# Fitting a minibinder to a Bacteroidota aspartic protease

The surface covered by this binder is a broad stretch of a clan AA aspartic protease from Bacteroidota. Strands and loops supply hydrophobic patches, and a short helix alongside them presents acidic side chains. The binder, a 72-residue miniprotein, lays three helices across this terrain.

Target sequence: MGQVHAEIEIVNGEDVIQAQRGNLDIDEIKRIRITALVDTGAMHLSINENIQEYLQLPVIDSRRFQMANGKAIECLVVFPVTVHFQNRQANCSAVVLPGDAEPLLGVIPMEDMDVLIDPVRQELVVNPKHPDYAMHRI

Starting binder: QSEYERILQRFVEREKRLYQRARERYGIRADDDDDDDGDDDDDEASLRDALFSFSYEDMVSAMLNYLASVLQ

Modelled complex:
């Protein structure tokens, strides 16, 4: 099977909060449309440093990781991030990958949005059992 | 004891449910001794390993710290 990509919109969730409080105009909320690789082997949403520089998402953590080749890499964690896909929305955290690395859409935001990979069409789709809104079973 | 604590508790419960559903649907293990065989050295595979090692508890804790600061 080939790769699955999705067109999503990333919105600065802190800007949304500030707009709701009257401290920011709605048209000042930072947002960007991107193409992300849908990756069911990844847990979290990831963006890159170029996207983060534009969005200025709140940084809530920083993690260092040593790769197998001994090289250390530091990734920022940002929250709150609002993600839109078609009629669905997630509110989640994201990991910031270095440079212009390809953004990844992992399984947590996919579950939040109630979206699935259609293996025949090789595309991200809203869950066909709930076409009008996300449904989360208890 | 307050609305503040209820909001944080509901957030934790929601994150737990999302994680559990993702595990069930995609077969992800939360606390496995993962020897994800690091024999492939390309940079893309290494970045995925970094993302997977970021634990659920660490992520939720960081998000809670942010929410606590905003709700106060």
């Amino acid at each position: 099977m080939g790769q699955v990509h999705a067109e999503i919109e990333i919105v600065n969730g802190e800007d949304v909060i500030q707009a709701q409080r009257g401290n920011l105009d709605i048209d000042e909320i930072k947002r960007i449309r991107i193409t992300a690789l849908v990756d069911t082997g990844a847990m979290h949403l990831s963006i890159n440093e170029n996207i983060q520089e534009y969005l200025q998402l709140p940084v809530i953590d920083s993690r260092r990781f040593q790769m197998a080749n001994g090289k250390a890499i530091e990734c920022l964690v940002v929250f709150p991030v609002t993600v839109h896909f078609q009629n669905r929305q997630a509110n989640c955290s994201a990991v910031v990958l270095p440079g212009d690395a390809e953004p990844l859409l992992g399984v947590i935001p996919m579950e939040d949005m109630d979206v699935l990979i259609d293996p025949v069409r090789q595309e991200l789709v809203v869950n066909p059992k709930h076409p009008d809104y996300a449904m989360h079973r208890i | 004891q307050s609305e503040y604590e209820r909001i944080l508790q509901r957030f934790v419960e929601r994150e737990k449910r999302l994680y559990q559903r993702a595990r069930e649907r995609y077969g992800i293990r939360a606390d496995d001794d993962d020897d994800d065989d690091g024999d492939d050295d390309d940079d893309e595979a290494s970045l995925r390993d970094a993302l997977f090692s970021f634990s659920y508890e660490d992520m939720v804790s960081a998000m809670l710290n942010y929410l606590a600061s905003v709700l106060q």

At the outset, binder helix 1 runs past the target's V107, I108, E111 and D112 and reaches its F79. Helix 2 and the following loop sit by target R63, F65 and V95, while helix 3 covers target I60 and F79.

Every structure and binding change here is computed from a model of the interface, and none is measured. Each variant is built on, and compared with, the best design so far, called the template.

## F11M/V70L

What happens with methionine in helix 1 and leucine near the end of helix 3?

Result: Computed binding goes up, and this variant becomes the template. Binder F11 rests only on target F79, whereas the flexible M11 also reaches I17, P80 and N91. L70 has no lasting contact, giving up V70's backbone hydrogen bond to target R21. Better coverage of the F79 patch is the likely gain, though the two mutations are not tested apart.

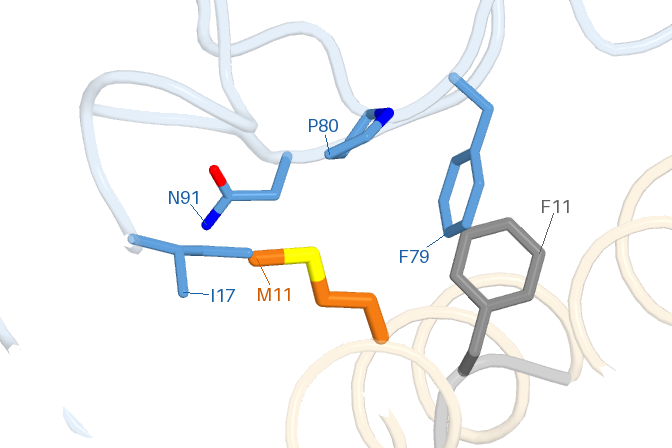
F11M beside target I17, F79, P80 and N91, with the old side chain overlaid in gray, the new one in orange and target residues in blue. Only one of the repeated predictions is pictured each time, with dashes for its possible hydrogen bonds; the text counts only contacts that most of the models share.

## D40V/F54L

How do valine and leucine fare at two loop positions?

Result: The variant is expected to be a weaker binder, so the template stays. Binder position 40 has little contact either way. L54 keeps target R63 and V95 and picks up F65, but loses C75, V77 and the backbone hydrogen bond to H44. Leucine may fill this site less fully than a flat ring.

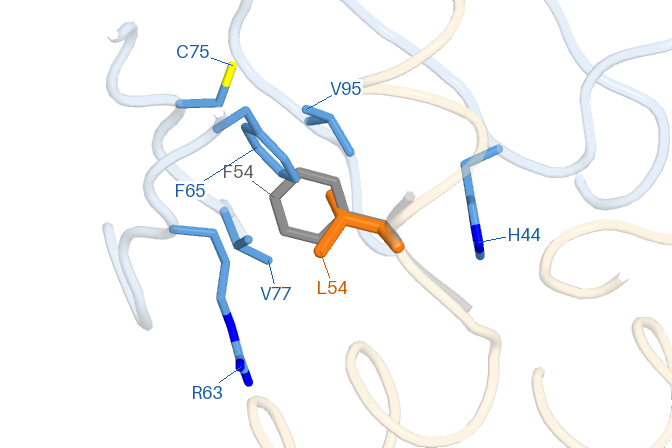
F54L among target H44, R63, F65, C75, V77 and V95.

## R21L/Y66D

What follows from trading a charge for leucine in helix 1, and a ring for a charge in helix 3?

Result: Computed binding goes down sharply, and both mutations are dropped. Binder R21 lies against target E111 and Y66 against target I60, but their replacements only graze those partners. Either could be costly: leucine cannot complement an acid, and aspartate is a poor cover for a hydrophobic side chain.

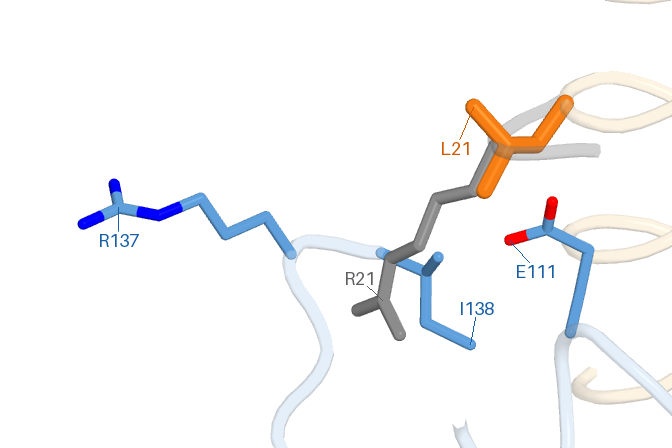
R21L near target E111, R137 and I138.

## R25L/R48E

What if arginines in helices 1 and 2 become leucine and glutamate?

Result: A weaker binder is expected, leaving the template unchanged. Binder R25 loses its salt bridge to target E111, and R48 loses its bridge to target D39. Binder R21 now pairs with E111, apparently without making up the difference. This variant cannot tell us which loss matters more.

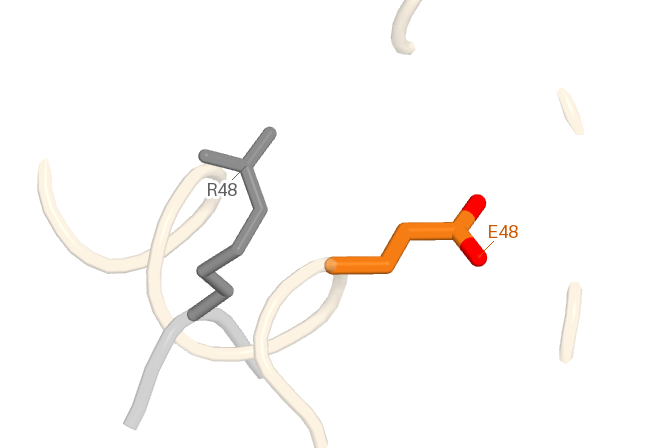
R48E with the old binder overlaid on the new pose, and no target residue near enough to draw.

## Y26S/F54M

How does the design respond when two aromatic residues become serine and methionine?

Result: Computed binding goes down a long way, and the variant is set aside. Binder Y26 leans on target T40 and V107, while the small S26 holds no steady contact. M54 retains much of phenylalanine's neighborhood but loses target C75 and the backbone hydrogen bond to H44. Reduced packing at both sites may contribute.

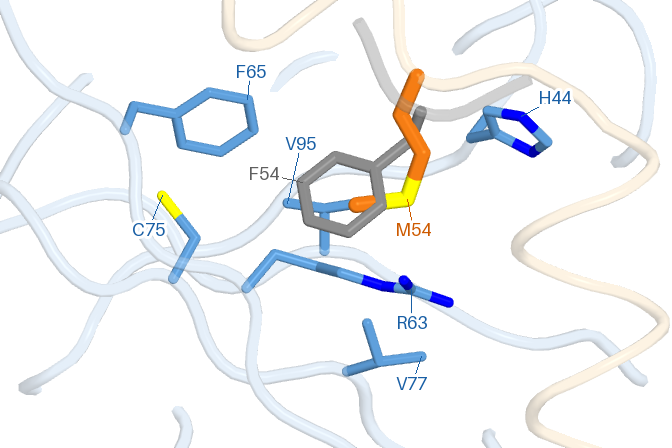
F54M surrounded by target H44, R63, F65, C75, V77 and V95.

## L18A/A22L

What does shifting a leucine one turn along helix 1 do?

Result: This variant is expected to be a stronger binder and takes over as the template. Binder A18 still meets target E111 and D112, while L22 extends alanine's contact with target V107 to I108 and E111. Binder R14 adds a hydrogen bond to the D112 backbone and R21 forms a salt bridge with E111, although Y26 loses its packing. The swap plausibly moves hydrophobic bulk away from the acids and onto a patch that suits it.

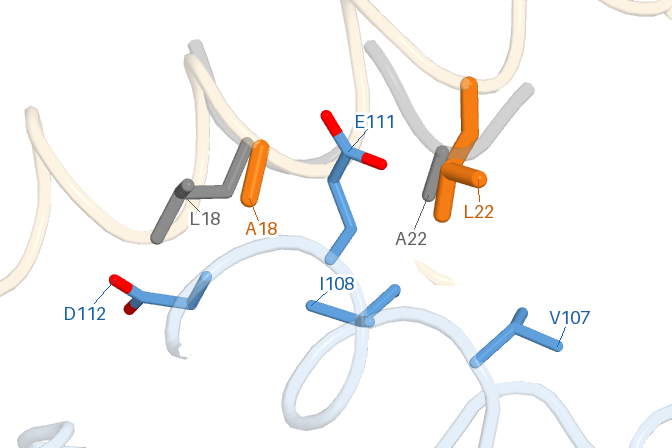
L18A/A22L facing target V107, I108, E111 and D112.

## Y19F/F54L

What comes of removing a hydroxyl in helix 1 while placing leucine at position 54?

Result: Computed binding goes down, so neither mutation is kept. Binder F19 sits against target M43 and I108 just as tyrosine does. L54 keeps the backbone hydrogen bond to target H44 this time, but stops packing against H44, V77 and V95. That makes the missing ring the likelier cause.

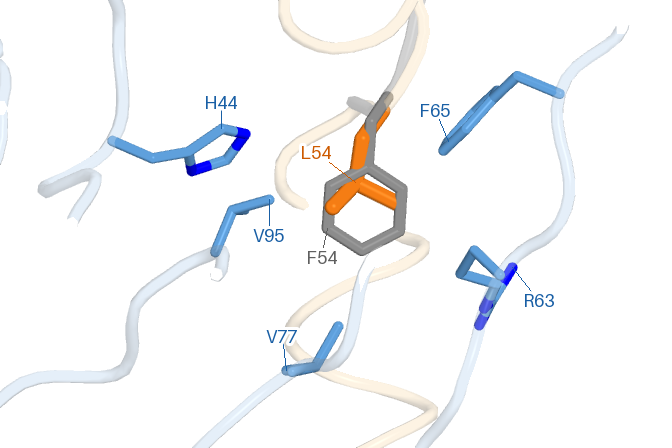
F54L next to target H44, R63, F65, V77 and V95.

## R48N/M59I

How do asparagine in helix 2 and isoleucine in helix 3 compare with the template?

Result: Computed binding is about level, and the template stands. Binder N48 gives up the salt bridge to target D39. The shorter, branched I59 keeps target H44 and V77 but loses S93 and A94, as binder S53, F54 and A62 gain contacts. The D39 bridge looks dispensable, which shifts suspicion in R25L/R48E toward R25L or the new negative charge.

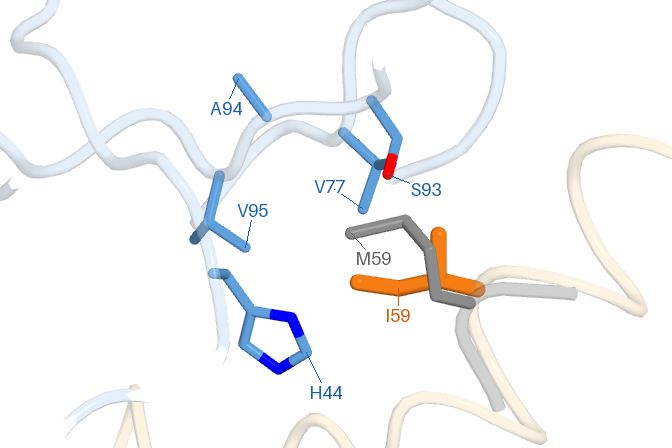
M59I near target H44, V77, S93, A94 and V95.

## L47N/R48Y

What is the effect of asparagine and tyrosine side by side in helix 2?

Result: The variant is expected to bind about as well as the template and is not adopted. Binder L47 touches target I73, L97 and P98, and R48 pairs with target D39, yet neither replacement keeps a stable contact. These interactions seem to contribute little.

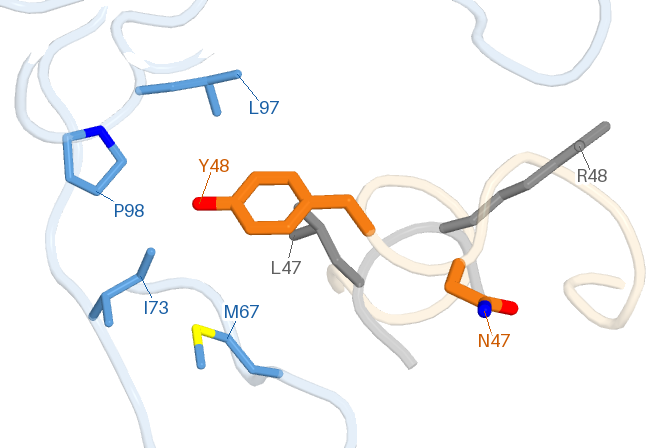
L47N/R48Y near target M67, I73, L97 and P98, with the old binder overlaid on the new pose.

## R14Y/R21E

What happens when two helix 1 arginines become tyrosine and glutamate?

Result: Computed binding goes down, and the arginines stay. Binder Y14 only brushes target D112, losing a salt bridge and a hydrogen bond to its backbone. E21 finds the backbone of target R137, but puts a negative charge beside E111 where there had been a salt bridge. Both changes fit the idea that this acidic patch prefers positive partners.

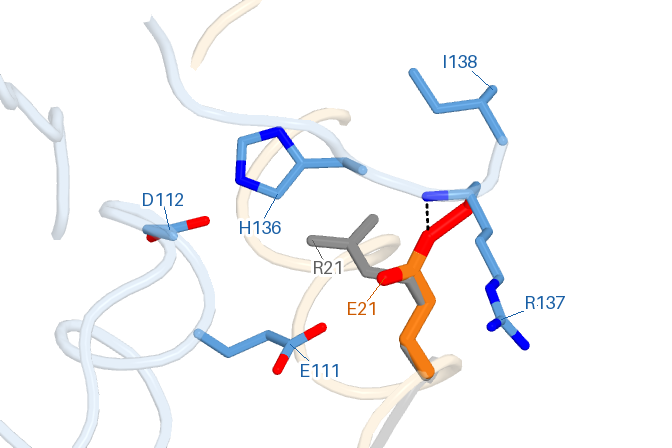
R21E beside target E111, D112, H136, R137 and I138.

## V12A/S55K

How does a smaller residue in helix 1 combine with lysine in the loop before helix 3?

Result: The pair is expected to make a weaker binder and is discarded. Binder V12 rests against target F79, which A12 scarcely reaches. Serine and lysine at position 55 both just skim target H44. Thinner coverage of F79 is the more visible explanation, though a cost from lysine cannot be excluded.

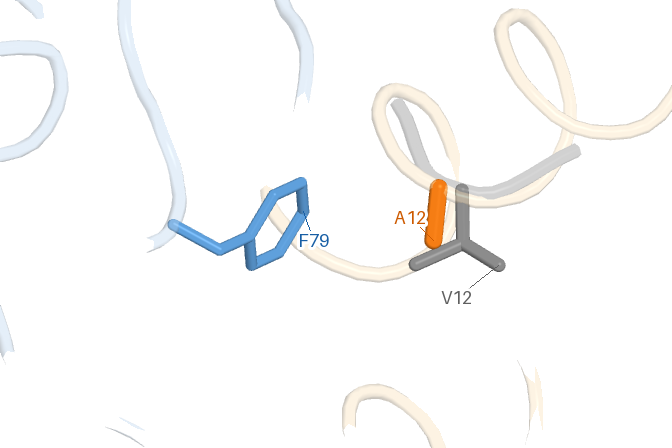
V12A opposite target F79.

## E3D/F54Y

What if an acid near the N terminus is shortened and position 54 gains a hydroxyl?

Result: Computed binding hardly moves, so the template is retained. Either acid at binder position 3 makes only glancing contact with target R21. Y54 preserves the backbone hydrogen bond to target H44 and packing against R63, F65 and V77, though it no longer packs against H44 or V95. A second aromatic residue appears acceptable here.

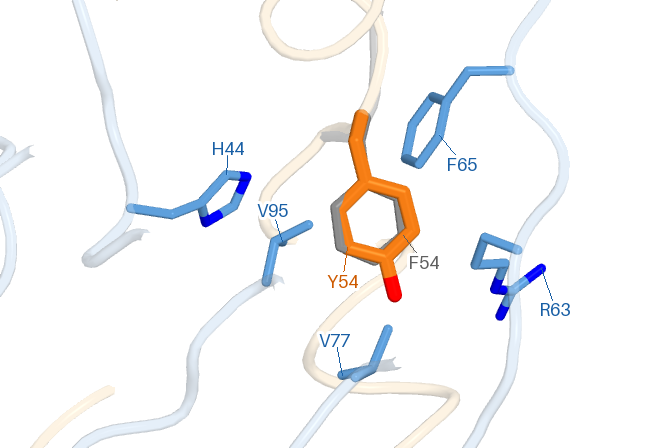
F54Y among target H44, R63, F65, V77 and V95.

## A18R/S46L

What do larger side chains do at these positions in helices 1 and 2?

Result: A much weaker binder is expected, and the variant is dropped. In the template, binder A18 sits against target E111 and D112, while binder S46 touches target M67 and hydrogen bonds to the A68 backbone. The variant has no reliable predicted pose, so its contacts cannot explain the result. One guess is that arginine lacks room at position 18 despite its suitable charge.

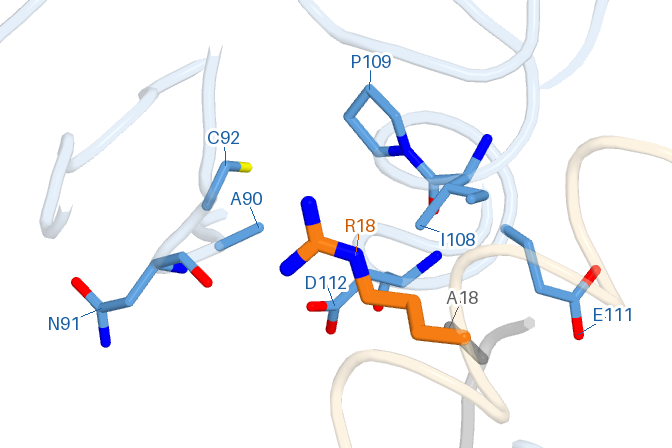
A18R laid onto the earlier design's pose, near target N91, I108, P109, E111 and D112.

## Q1H/Y19F

How does phenylalanine at position 19 fare alongside an N-terminal histidine?

Result: Computed binding is essentially unchanged, and so is the template. Binder position 1 goes from a faint touch on target R21 to no steady contact. F19 again preserves packing against target M43 and I108. The hydroxyl seems unnecessary, which strengthens the case against F54L in Y19F/F54L.

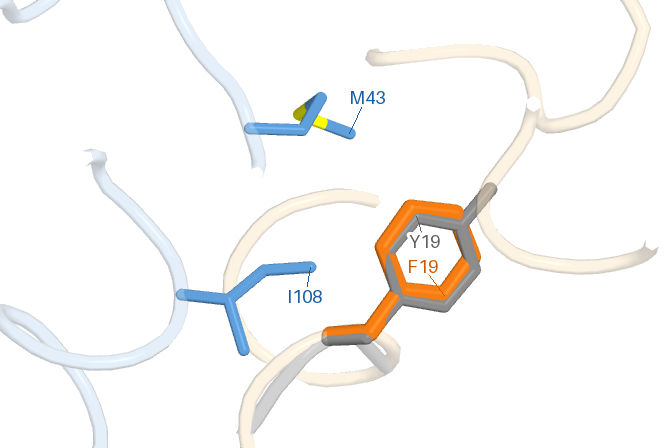
Y19F against target M43 and I108.

## L51V/A62R

What follows from valine in helix 2 and arginine in helix 3?

Result: This variant is expected to be a comparable binder and is not carried forward. Binder position 51 exchanges target V95 and L97 for F65. R62 gains a salt bridge to target D61 and a hydrogen bond to the S62 backbone, but also approaches the positive target R63. Gains and losses may cancel.

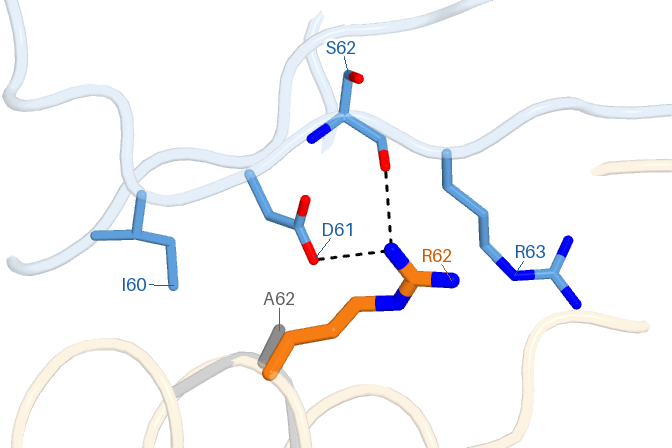
A62R alongside target I60, D61, S62 and R63.

## R25K/F54Y

What about two conservative swaps, arginine to lysine and phenylalanine to tyrosine?

Result: Computed binding holds steady, and the template remains. Binder K25 maintains the salt bridge to target E111, while Y54 reproduces phenylalanine's contacts. A positive charge at 25 and a ring at 54 seem to matter more than which residue supplies them.

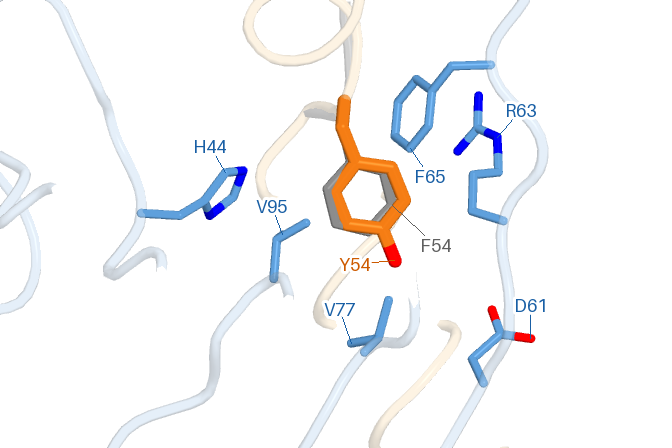
F54Y with target H44, D61, R63, F65, V77 and V95.

## M11N/R14H

How do asparagine and histidine perform one turn apart in helix 1?

Result: The variant is expected to be a weaker binder, and both mutations are left behind. Binder N11 keeps target F79 and N91 but loses I17 and P80. H14 hydrogen bonds to target D112 without arginine's salt bridge. A short polar residue probably covers the hydrophobic patch poorly, and a mostly neutral histidine offers the acid less attraction.

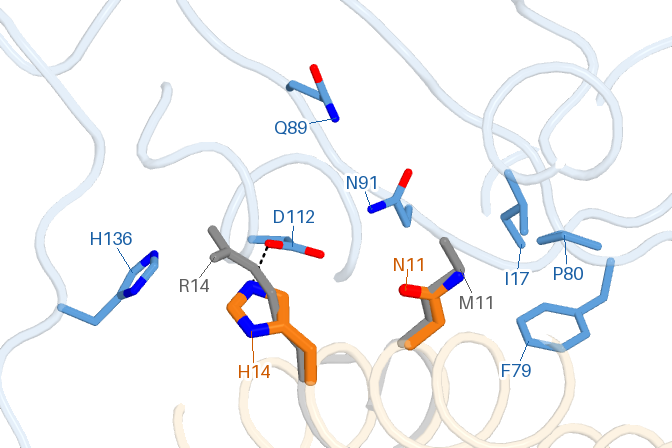
M11N/R14H near target I17, F79, P80, N91 and D112.

## A50M/F52Y

What comes of methionine and tyrosine in helix 2?

Result: Computed binding stays about the same, and the template is kept. Binder M50 reaches beyond target F65 to I73 and C75. Y52 settles against target G41 and A42 and hydrogen bonds to D39. Losses elsewhere, including binder L47's contact with target I73, may offset these additions.

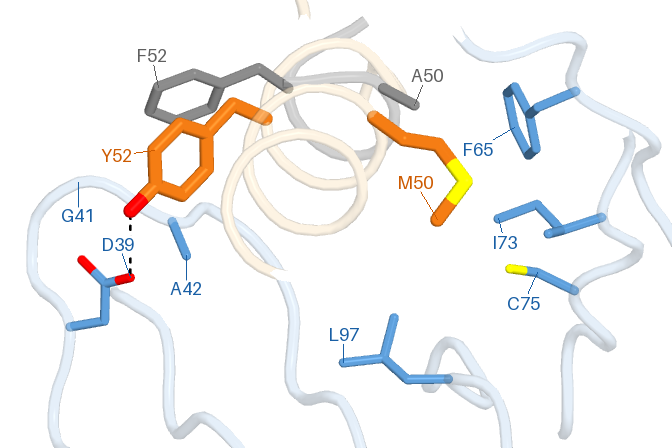
A50M/F52Y with target D39, G41, A42, F65, I73 and C75.

## Y4I/D43Y

What happens with isoleucine early in helix 1 and tyrosine in helix 2?

Result: Computed binding goes up, making this the new template. Binder I4 lies against target R21, giving up tyrosine's contacts with E14 and I17. Y43 stays on target M67 but loses aspartate's hydrogen bond to N69 and salt bridge to K71. Nearby, binder L51 gains target S46, and binder S53 gains target R63 and F65. A ring may suit M67 better than an acid does, but the contacts do not clearly explain the gain.

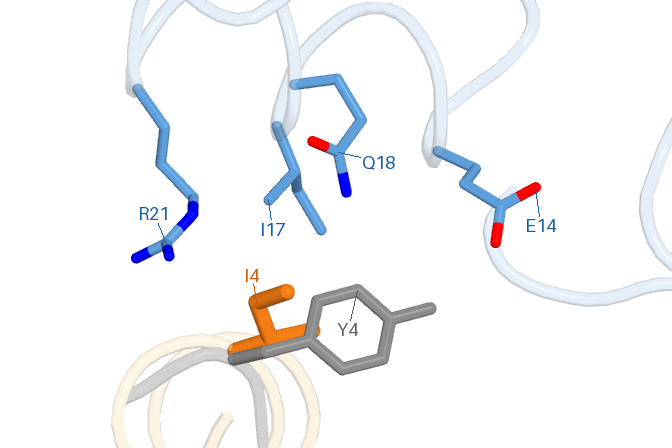
Y4I near target E14, I17, Q18 and R21.

## The final design

The best design overall carries F11M/V70L, L18A/A22L and Y4I/D43Y. It is expected to be a much stronger binder than the starting design, and its interface is predicted with confidence.

Final binder: QSEIERILQRMVEREKRAYQRLRERYGIRADDDDDDDGDDDDYEASLRDALFSFSYEDMVSAMLNYLASLLQ

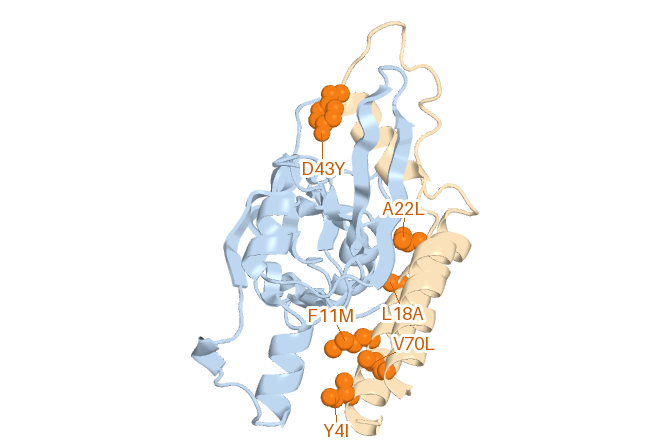
The final complex, with the target in pale blue, the binder in pale orange and side chains that differ from the start as orange spheres.

## What this target wants from a binder

Because mutations come in pairs, lessons about single positions are inferences. Along binder helix 1, the predictions favor hydrophobic coverage of the target's F79 patch by M11 and V12, and of target V107 and I108 by L22, with a small residue at 18 and an aromatic at 19. They also favor positive partners for target D112 and E111: arginine at binder positions 14 and 21, and arginine or lysine at 25.

Elsewhere, the predictions favor phenylalanine or tyrosine at binder position 54, among target R63, F65, V77 and V95. Binder Y66, over target I60, is worth keeping, as are Y26, I4 and Y43, although their individual roles are less clear. Binder positions 47 and 48 tolerate several substitutions, and extra contacts from 50, 52 and 62 bring no net predicted gain.

The predictions argue against aliphatic replacements for the ring at 54, stripping positive charge from beside the target's acids, putting short or polar side chains over its hydrophobic patches, and adding bulk at binder positions 18 and 46 together.